A protein surface that mixes loop backbone, hydrophobic side chains and carboxylates poses an awkward chemical problem: a binder has to cover the greasy parts while compensating each polar group it strips of water. The target here, a DUF1398 domain-containing protein from Bacillaceae, presents such a surface where a loop runs into a helix. The binder is an antibody Fv.

The target sequence is: MFMSNQPTVKALHEIIERRSTGKTSFAEFLEELAAIGIIQYDIDVATGQATYKGGGSELKTEPQVNFVISNQFNRNKALETIANITLPFLDFLKEIANAGIITYTVNITEKKAIYMGVNGDQIVEPLKI

The starting Fv is: VH: QVQLQESGPGLVKPSETLSLTCTVSGFSISDGGWHWVRQAPGKGLEWLGVIYNGELTKYNTPFTSRLTISVDTSKNQFSLKLSSVTAADTAVYYCARNDGQYIDHWGQGTLVTVSS VL: EIVLTQSPDFQSVTPKEKVTITCRASQSVYGFLHWYQQKPDQSPKLLIKHASTLESGIPSRFSGSGSGTDFTLTINSLEAEDAATYYCQQYGTTPLTFGQGTKLEIK

A model of the two together, with the target as the first chain:
């Protein structure tokens, strides 16, 4: 639950709305997030819930789905899916869940995506911006 | 400017294979999603399938046993083969493209009639 | 499979009237809902992407709203050239699906 008078929460919701309605590119979305002090966001792969972090605060979106995460990390399958970024978003999440990815992070400051596997291993990729 | 153009026979006999080609200009066929959509006369749009980045295919459930979508990167083309056609497969067939999370370009469409 | 149900199926309208077309999804498609216009003997043409963002070159009398499962296309002050069939389409997950279409005719 967001406090009604926090400027960061309102600004974040407006940024997310513009992105989700196609008014901004991914690069513009990251620029808008950085401008209000967000340094990264994490996606819970099982639910699609995002957690935006910056300035000692975090904001969570609502969960959207309930996917089962594979208990086996499959690096090759994960890499193949990540290469196909034009998949519908839910297909993307389902496929990386099947590869054993539990979360991924978009690190805005370092311009990279970090995919965390069930076994503790990571895949680190530069952002395509 | 991006252009997609369908080509192939306009008449196919029942039980044979319907084969269409989409010729693409303005983008590489190796990037993005390349779709086939059809429309039976007087009916709505029906998505058949897609090939992403020249290699990953997804087919609509009723067509999984009959439909093949493939690419020819040397000609910048992608193709549809639909086997064992019946009169129910008579439709205008469109090729289409996505680079974002929506279809952004359509071919002109080509009518294929399945008749003896 | 996500079923998109449009309402109405058909509407005969007078020029300059406001027209509202709805699209309901059987499960959430978030903002991955798009609207297409198809005139007789033509290919579909993208009108609105991501529920509410007008495609370049589309007149401002067209607008869209909604998220999740309930979406609306509005034409303010209908013009004769708007006689066409309108489809919603989702890109949330494969198989991609279209609504059954809404045909608008001018009185």
């Amino acid at each position: 639950m967001f406090m009604s008078n926090q400027p960061t929460v309102k600004a974040l919701h407006e940024i997310i709305e513009r992105r989700s309605t196609g008014k901004t590119s991914f690069a513009e979305f990251l620029e808008e997030l950085a401008a209000i002090g967000i340094i990264q966001y994490d996606i819970d792969v099982a639910t699609g819930q995002a957690t935006y972090k910056g300035g000692g605060s975090e904001l969570k979106t609502e969960p959207q789905v309930n996917f089962v995460i594979s208990n086996q990390f499959n690096r090759n399958k994960a890499l193949e899916t990540i290469a196909n970024i034009t998949l519908p978003f839910l297909d993307f999440l389902k496929e990386i869940a099947n590869a054993g990815i539990i979360t991924y992070t978009v690190n805005i400051t370092e311009k990279k995506a970090i995919y965390m596997g069930v076994n503790g291993d990571q895949i680190v990729e530069p952002l395509k911006i | 400017q991006v252009q997609l153009q369908e080509s192939g026979p306009g008449l196919v006999k029942p039980s044979e294979t319907l084969s269409l080609t989409c010729t693409v200009s303005g983008f590489s066929i190796s990037d993005g999603g390349w779709h086939w959509v059809r429309q039976a006369p007087g009916k709505g749009l029906e998505w058949l399938g897609v090939i992403y980045n020249g290699e990953l295919t997804k087919y609509n459930t009723p067509f999984t046993s009959r439909l093949t979508i493939s690419v020819d990167t040397s000609k910048n083309q992608f193709s549809l083969k639909l086997s064992s056609v019946t009169a129910a497969d008579t439709a205008v067939y469109y090729c289409a493209r996505n680079d974002g999370q929506y279809i952004d370009h359509w071919g002109q469409g080509t009518l294929v009639t399945v008749s003896s | 499979e996500i079923v998109l149900t449009q309402s109405p199926d058909f509407q005969s309208v007078t020029p300059k009237e406001k027209v509202t077309i709805t699209c309901r999804a059987s499960q959430s498609v978030y903002g991955f809902l798009h609207w297409y216009q198809q005139k007789p003997d033509q290919s579909p043409k993208l009108l609105i992407k991501h529920a509410s963002t007008l495609e370049s070159g589309i007149p401002s009398r067209f607008s869209g709203s909604g998220s999740g499962t309930d979406f609306t296309l509005t034409i303010n002050s209908l013009e004769a050239e708007d006689a066409a069939t309108y489809y919603c389409q989702q890109y949330g997950t494969t198989p991609l699906t279209f609504g059954q279409g809404t045909k608008l005719e001018i009185k």

Residues are numbered sequentially along each chain, not by an antibody scheme. Every structure described, and every gain, loss or tie, is a computed estimate rather than a measurement. Each trial mutates the parent, meaning the best design so far.

Trial 1 is light-chain Y30L, in CDR-L1. The tyrosine lies against target Q64 and L90 and hydrogen-bonds to the Q64 backbone. Introduced into the parent, the mutation produces a large gain in predicted binding and is carried forward. Leucine touches the same residues without the hydrogen bond, while heavy-chain L56 reaches target N84 and light-chain H50 bonds to the backbone of target S20. The smaller side chain may let the whole Fv settle more comfortably.

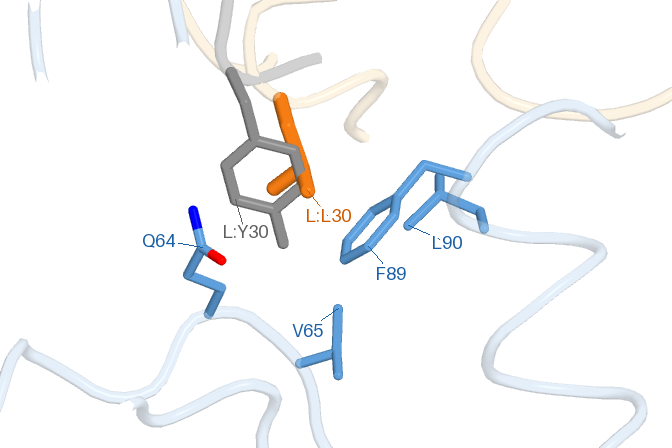
Light-chain Y30L, with the old side chain gray, the new one orange, and target Q64, V65, F89 and L90 blue. Throughout, dashed lines are the polar contacts of just the one model drawn; only those that persist from model to model count as bonds in the text.

Trial 2 is light-chain G92I, in CDR-L3, where glycine makes a backbone-to-backbone hydrogen bond with target L90. Against the target, this variant is predicted to perform far worse than the parent. Isoleucine keeps that bond, adds another to target F89 and touches L90, but heavy-chain Y52 and L56 lose packing along the target loop from N84 to L87. A branched side chain here probably gains its local contacts at the heavy chain's expense.

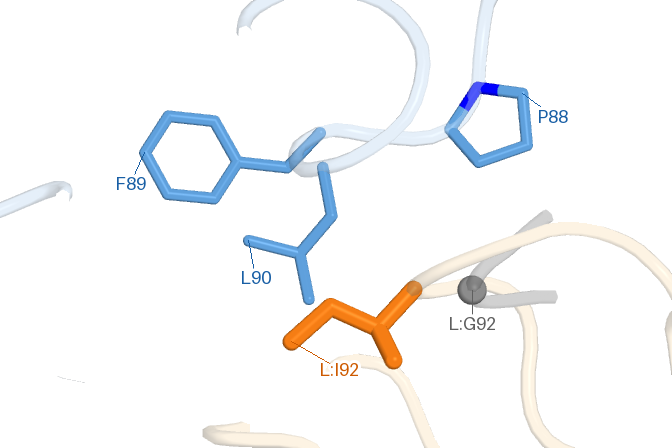
Light-chain G92I beside target P88, F89 and L90.

Trial 3 pairs heavy-chain K58V with light-chain T94F. The CDR-H2 lysine forms a salt bridge with target E95; the CDR-L3 threonine rests on target P88 and bonds to D91 through side chain and backbone. Applied to the parent, the pair is predicted to be binding-neutral, and it is not kept. The salt bridge and the threonine's side-chain bond disappear. Valine only grazes target T86, whereas phenylalanine covers T86 and P88, so new hydrophobic contact may offset the polar losses.

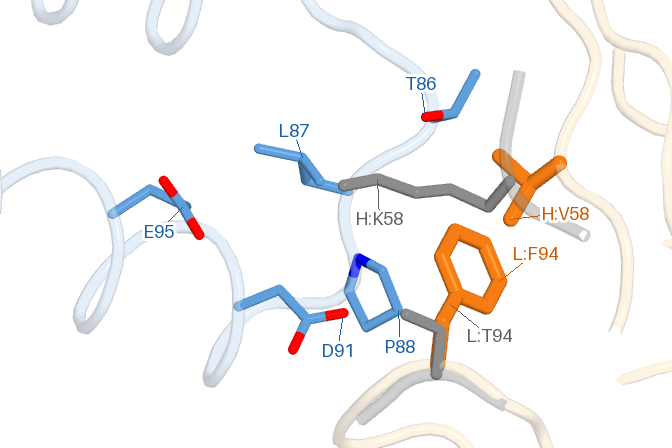
Light-chain T94F and heavy-chain K58V with target T86, L87, P88, D91 and E95.

Trial 4 combines heavy-chain L56W with light-chain S28Y. The CDR-H2 leucine sits against target N84 and L87, and the CDR-L1 serine just brushes target L90. In the parent, these mutations produce a large loss in computed binding. Tryptophan spans target T81, L87 and E95, tyrosine meets target Q64, and light-chain T94 comes off target P88. Added bulk may disturb the fit, though neither mutation can be blamed alone.

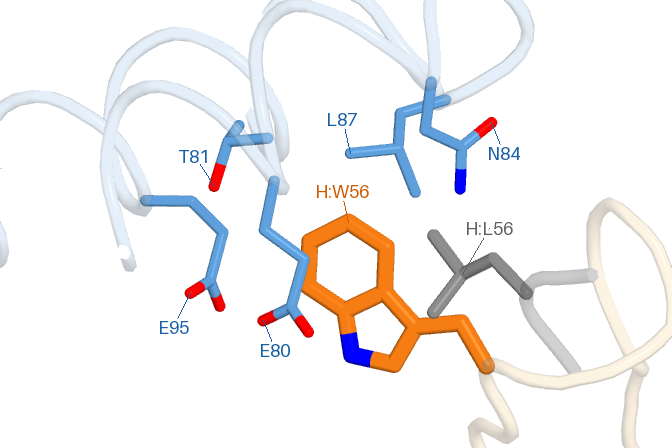
Heavy-chain L56W among target E80, T81, N84, L87 and E95.

Trial 5 makes heavy-chain Q101T and light-chain T94D. The glutamine, in CDR-H3, hydrogen-bonds to the backbone of target L87 and F89, while the threonine engages target P88 and D91. The variant is predicted to perform far worse than the parent. No reliable bound arrangement emerges, so only chemistry can suggest why: threonine may be too short to replace glutamine, and aspartate would put negative charge beside target D91.

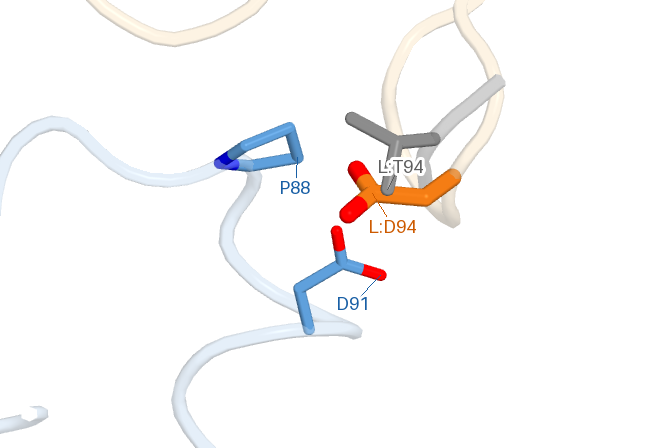
Light-chain T94D near target P88 and D91, with the variant laid onto the parent's pose.

Trial 6 is light-chain T53Q, in CDR-L2, where threonine bonds to the backbone of target T21. Applied to the parent, it strongly disfavors predicted binding. Glutamine gives up that bond and leans on target K23, and light-chain L30 loses target L90. Polarity alone seems insufficient, probably because the longer side chain carries its hydrogen-bonding group past the backbone partner.

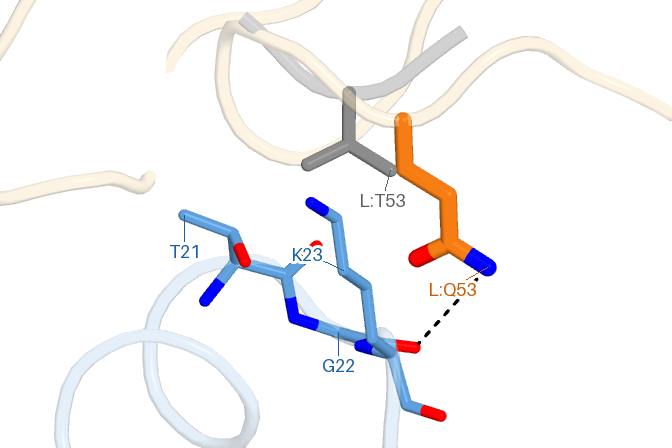
Light-chain T53Q beside target T21, G22 and K23.

Trial 7 takes light-chain T94F alone, again replacing the threonine that contacts target P88 and D91. Introduced into the parent, it produces a large loss in modelled binding. The ring lies over target L87, P88 and D91, but the side-chain bond to D91 is gone, as is the bond from heavy-chain Q101 to target F89. Compare trial 3, where the same phenylalanine is tolerated alongside heavy-chain K58V. Shortening that lysine may make room for the ring, which illustrates how a mutation's cost can depend on its surroundings.

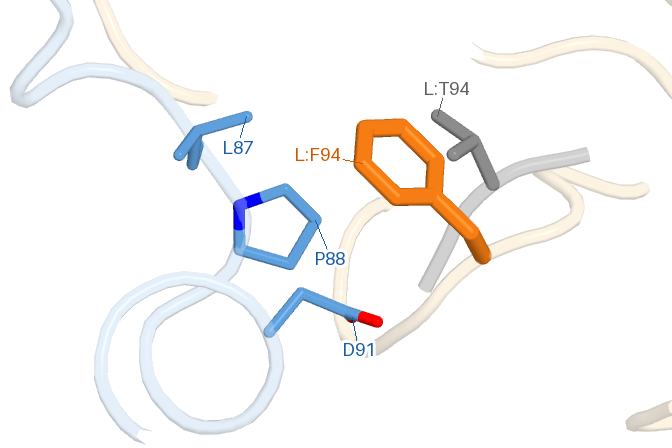
Light-chain T94F with target L87, P88 and D91.

Trial 8 changes adjacent residues, light-chain G92L and T93S. The glycine bonds to the backbone of target L90, and the threonine to target D91. Against the target, the variant is expected to perform far worse than the parent. Leucine packs against target F89 and L90, while serine touches L90 and makes no bond to D91. Heavy-chain Y52 and L56 again lose contacts, as in trial 2. This suggests that bulk at light-chain position 92 unsettles the heavy chain, although the serine may share responsibility.

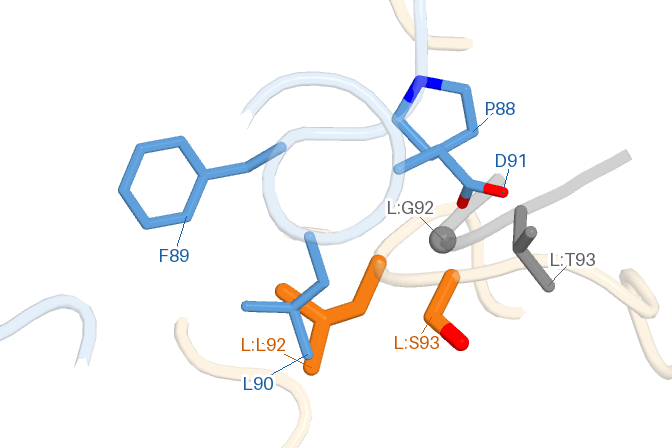
Light-chain G92L and T93S with target P88, F89, L90 and D91.

Trial 9 is light-chain T53E, returning to the threonine that bonds to the target T21 backbone. In the parent, this mutation strongly disfavors computed binding. The complex cannot be modelled with confidence, so the new contacts are unknown. Since neutral glutamine also fares badly, extra length and loss of the hydroxyl offer a simpler explanation than charge alone.

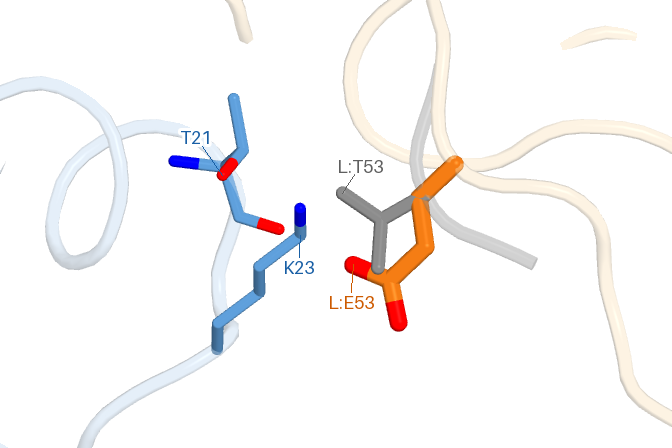
Light-chain T53E near target T21 and K23.

Trial 10 joins heavy-chain G100Y to light-chain Y91F. The CDR-H3 glycine scarcely reaches target T86, and the CDR-L3 tyrosine rests on target P88. Together they produce a loss in predicted binding. Phenylalanine retains the proline contact, and the new tyrosine packs against and bonds to target R19. However, light-chain L30 and T94 lose packing, and heavy-chain E55 approaches the like-charged target E80. These costs may outweigh the new contact.

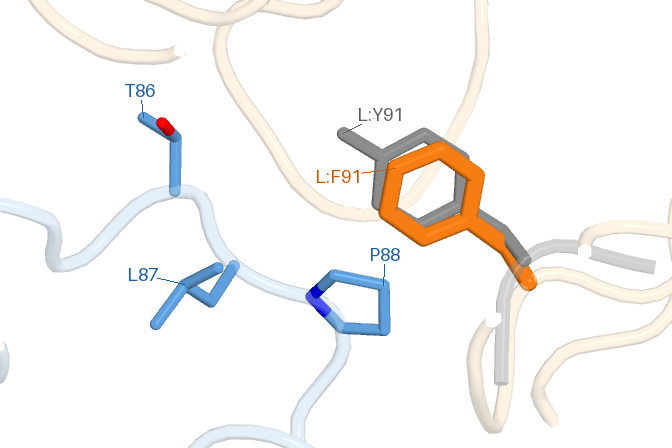
Light-chain Y91F beside target T86, L87 and P88.

Trial 11 makes heavy-chain Q101W and light-chain V29Y. The glutamine holds the backbone of target L87 and F89; the CDR-L1 valine has no consistent target contact. This variant is predicted to perform far worse than the parent. The Fv shifts, with tryptophan now at target T61, E62 and Q64 and the tyrosine's backbone bonding to target H13. Taken with trial 5, this suggests that the glutamine is an anchor, although neither trial changes it alone.

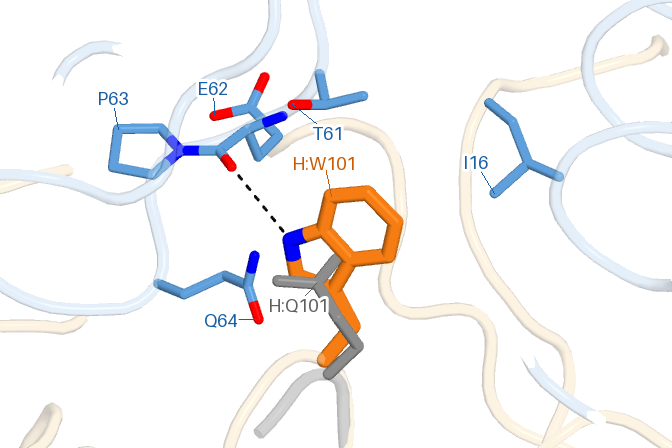
Heavy-chain Q101W with target I16, T61, E62, P63 and Q64, with the parent laid onto the new pose.

Trial 12 pairs heavy-chain N53V with light-chain Y91F. The CDR-H2 asparagine bonds to target N84 and the A83 backbone, while the tyrosine lies on target P88. Applied to the parent, the pair favors predicted binding, and both mutations are kept. Valine bonds to target N84 through its backbone, phenylalanine stays on P88, and light-chain L30 loses target L90. Shedding polar groups may lower the cost of displacing water. Because Y91F also appears in the loss of trial 10, its own contribution remains unclear.

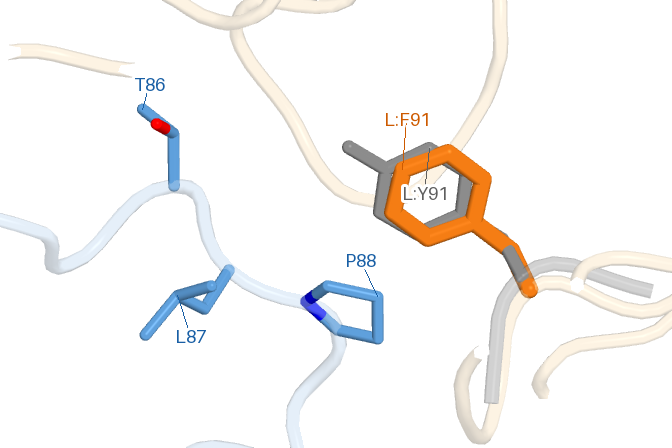
Light-chain Y91F with target T86, L87 and P88.

Trial 13 makes heavy-chain V53K and D99S. The valine's backbone bonds to target N84, and the CDR-H3 aspartate only skims target T86. Introduced into the parent, the pair produces a gain in predicted binding and is carried forward. Lysine keeps the backbone bond and serine remains marginal, so the contacts do not explain the gain. Both mutations make the Fv more positive, which might suit a site containing target E80, D91 and E95.

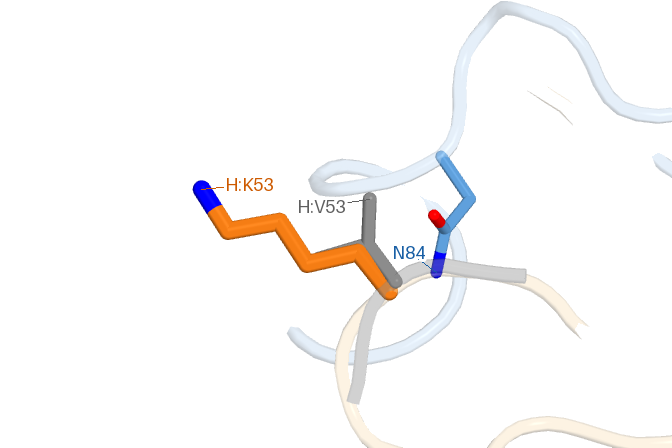
Heavy-chain V53K beside target N84.

Trial 14 combines heavy-chain L56H with light-chain F32I. The leucine now lies against target E80 and L87, and the CDR-L1 phenylalanine against target F89. The variant is predicted to perform on par with the parent, which is retained. Histidine keeps the packing and adds hydrogen bonds to target E80 and E95, isoleucine still meets F89, and heavy-chain K58 gains a salt bridge to target D91. The new polar contacts may merely repay their desolvation, or the mutations may offset each other.

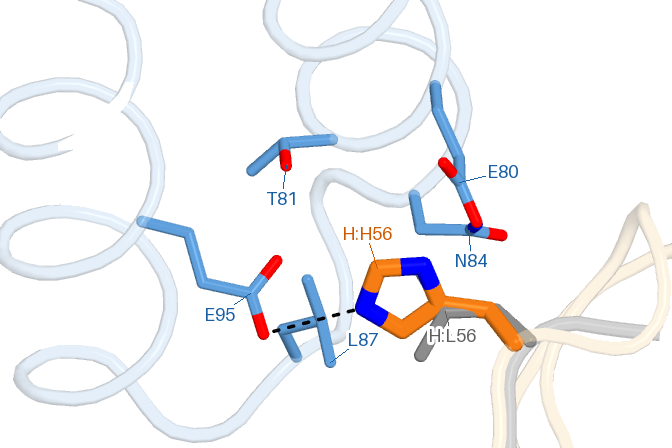
Heavy-chain L56H among target E80, T81, N84, L87 and E95.

The best design overall is that of trial 13, which differs from the start by light-chain Y30L and Y91F and heavy-chain N53K and D99S. Its interface is modelled with confidence, and its predicted binding is far better than that of the starting Fv.

Its sequence is: VH: QVQLQESGPGLVKPSETLSLTCTVSGFSISDGGWHWVRQAPGKGLEWLGVIYKGELTKYNTPFTSRLTISVDTSKNQFSLKLSSVTAADTAVYYCARNSGQYIDHWGQGTLVTVSS VL: EIVLTQSPDFQSVTPKEKVTITCRASQSVLGFLHWYQQKPDQSPKLLIKHASTLESGIPSRFSGSGSGTDFTLTINSLEAEDAATYYCQQFGTTPLTFGQGTKLEIK

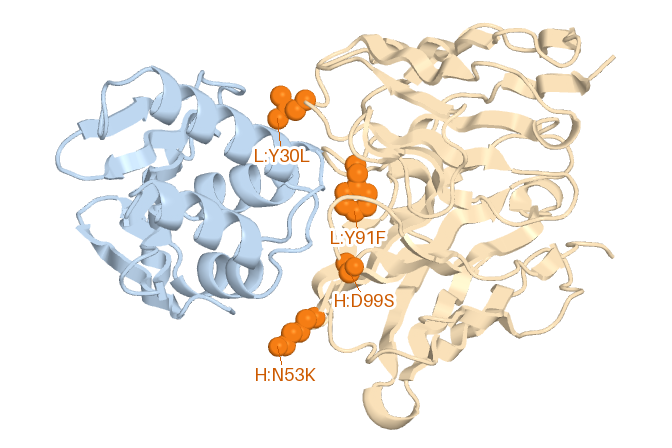
The final complex, with the target pale blue, the binder pale orange, and side chains that differ from the start as orange spheres.

The predictions favor a binder that follows the target from N84 to D91 with well-placed hydrogen bonds, many of them to backbone. Heavy-chain Y52, N98 and Q101 supply hydroxyl and amide groups, light-chain G92 pairs with target L90, and light-chain T93 and T94 engage target D91. Nearby, light-chain H50 and the short T53 hold the backbone around target T21.

For packing, they favor leucine over tyrosine at light-chain 30, an aromatic ring at light-chain 91 against target P88, a hydrophobic residue at light-chain 32 against target F89, and moderate size at heavy-chain 56. A more positive heavy chain appears helpful, with K58 pairing with target E95. They disfavor bulk at light-chain 92, longer side chains at light-chain 53, a ring at light-chain 94 while heavy-chain K58 remains, and probably an acid at light-chain 94 or replacement of heavy-chain Q101. New local contacts seldom improve predicted binding here when they displace established ones elsewhere.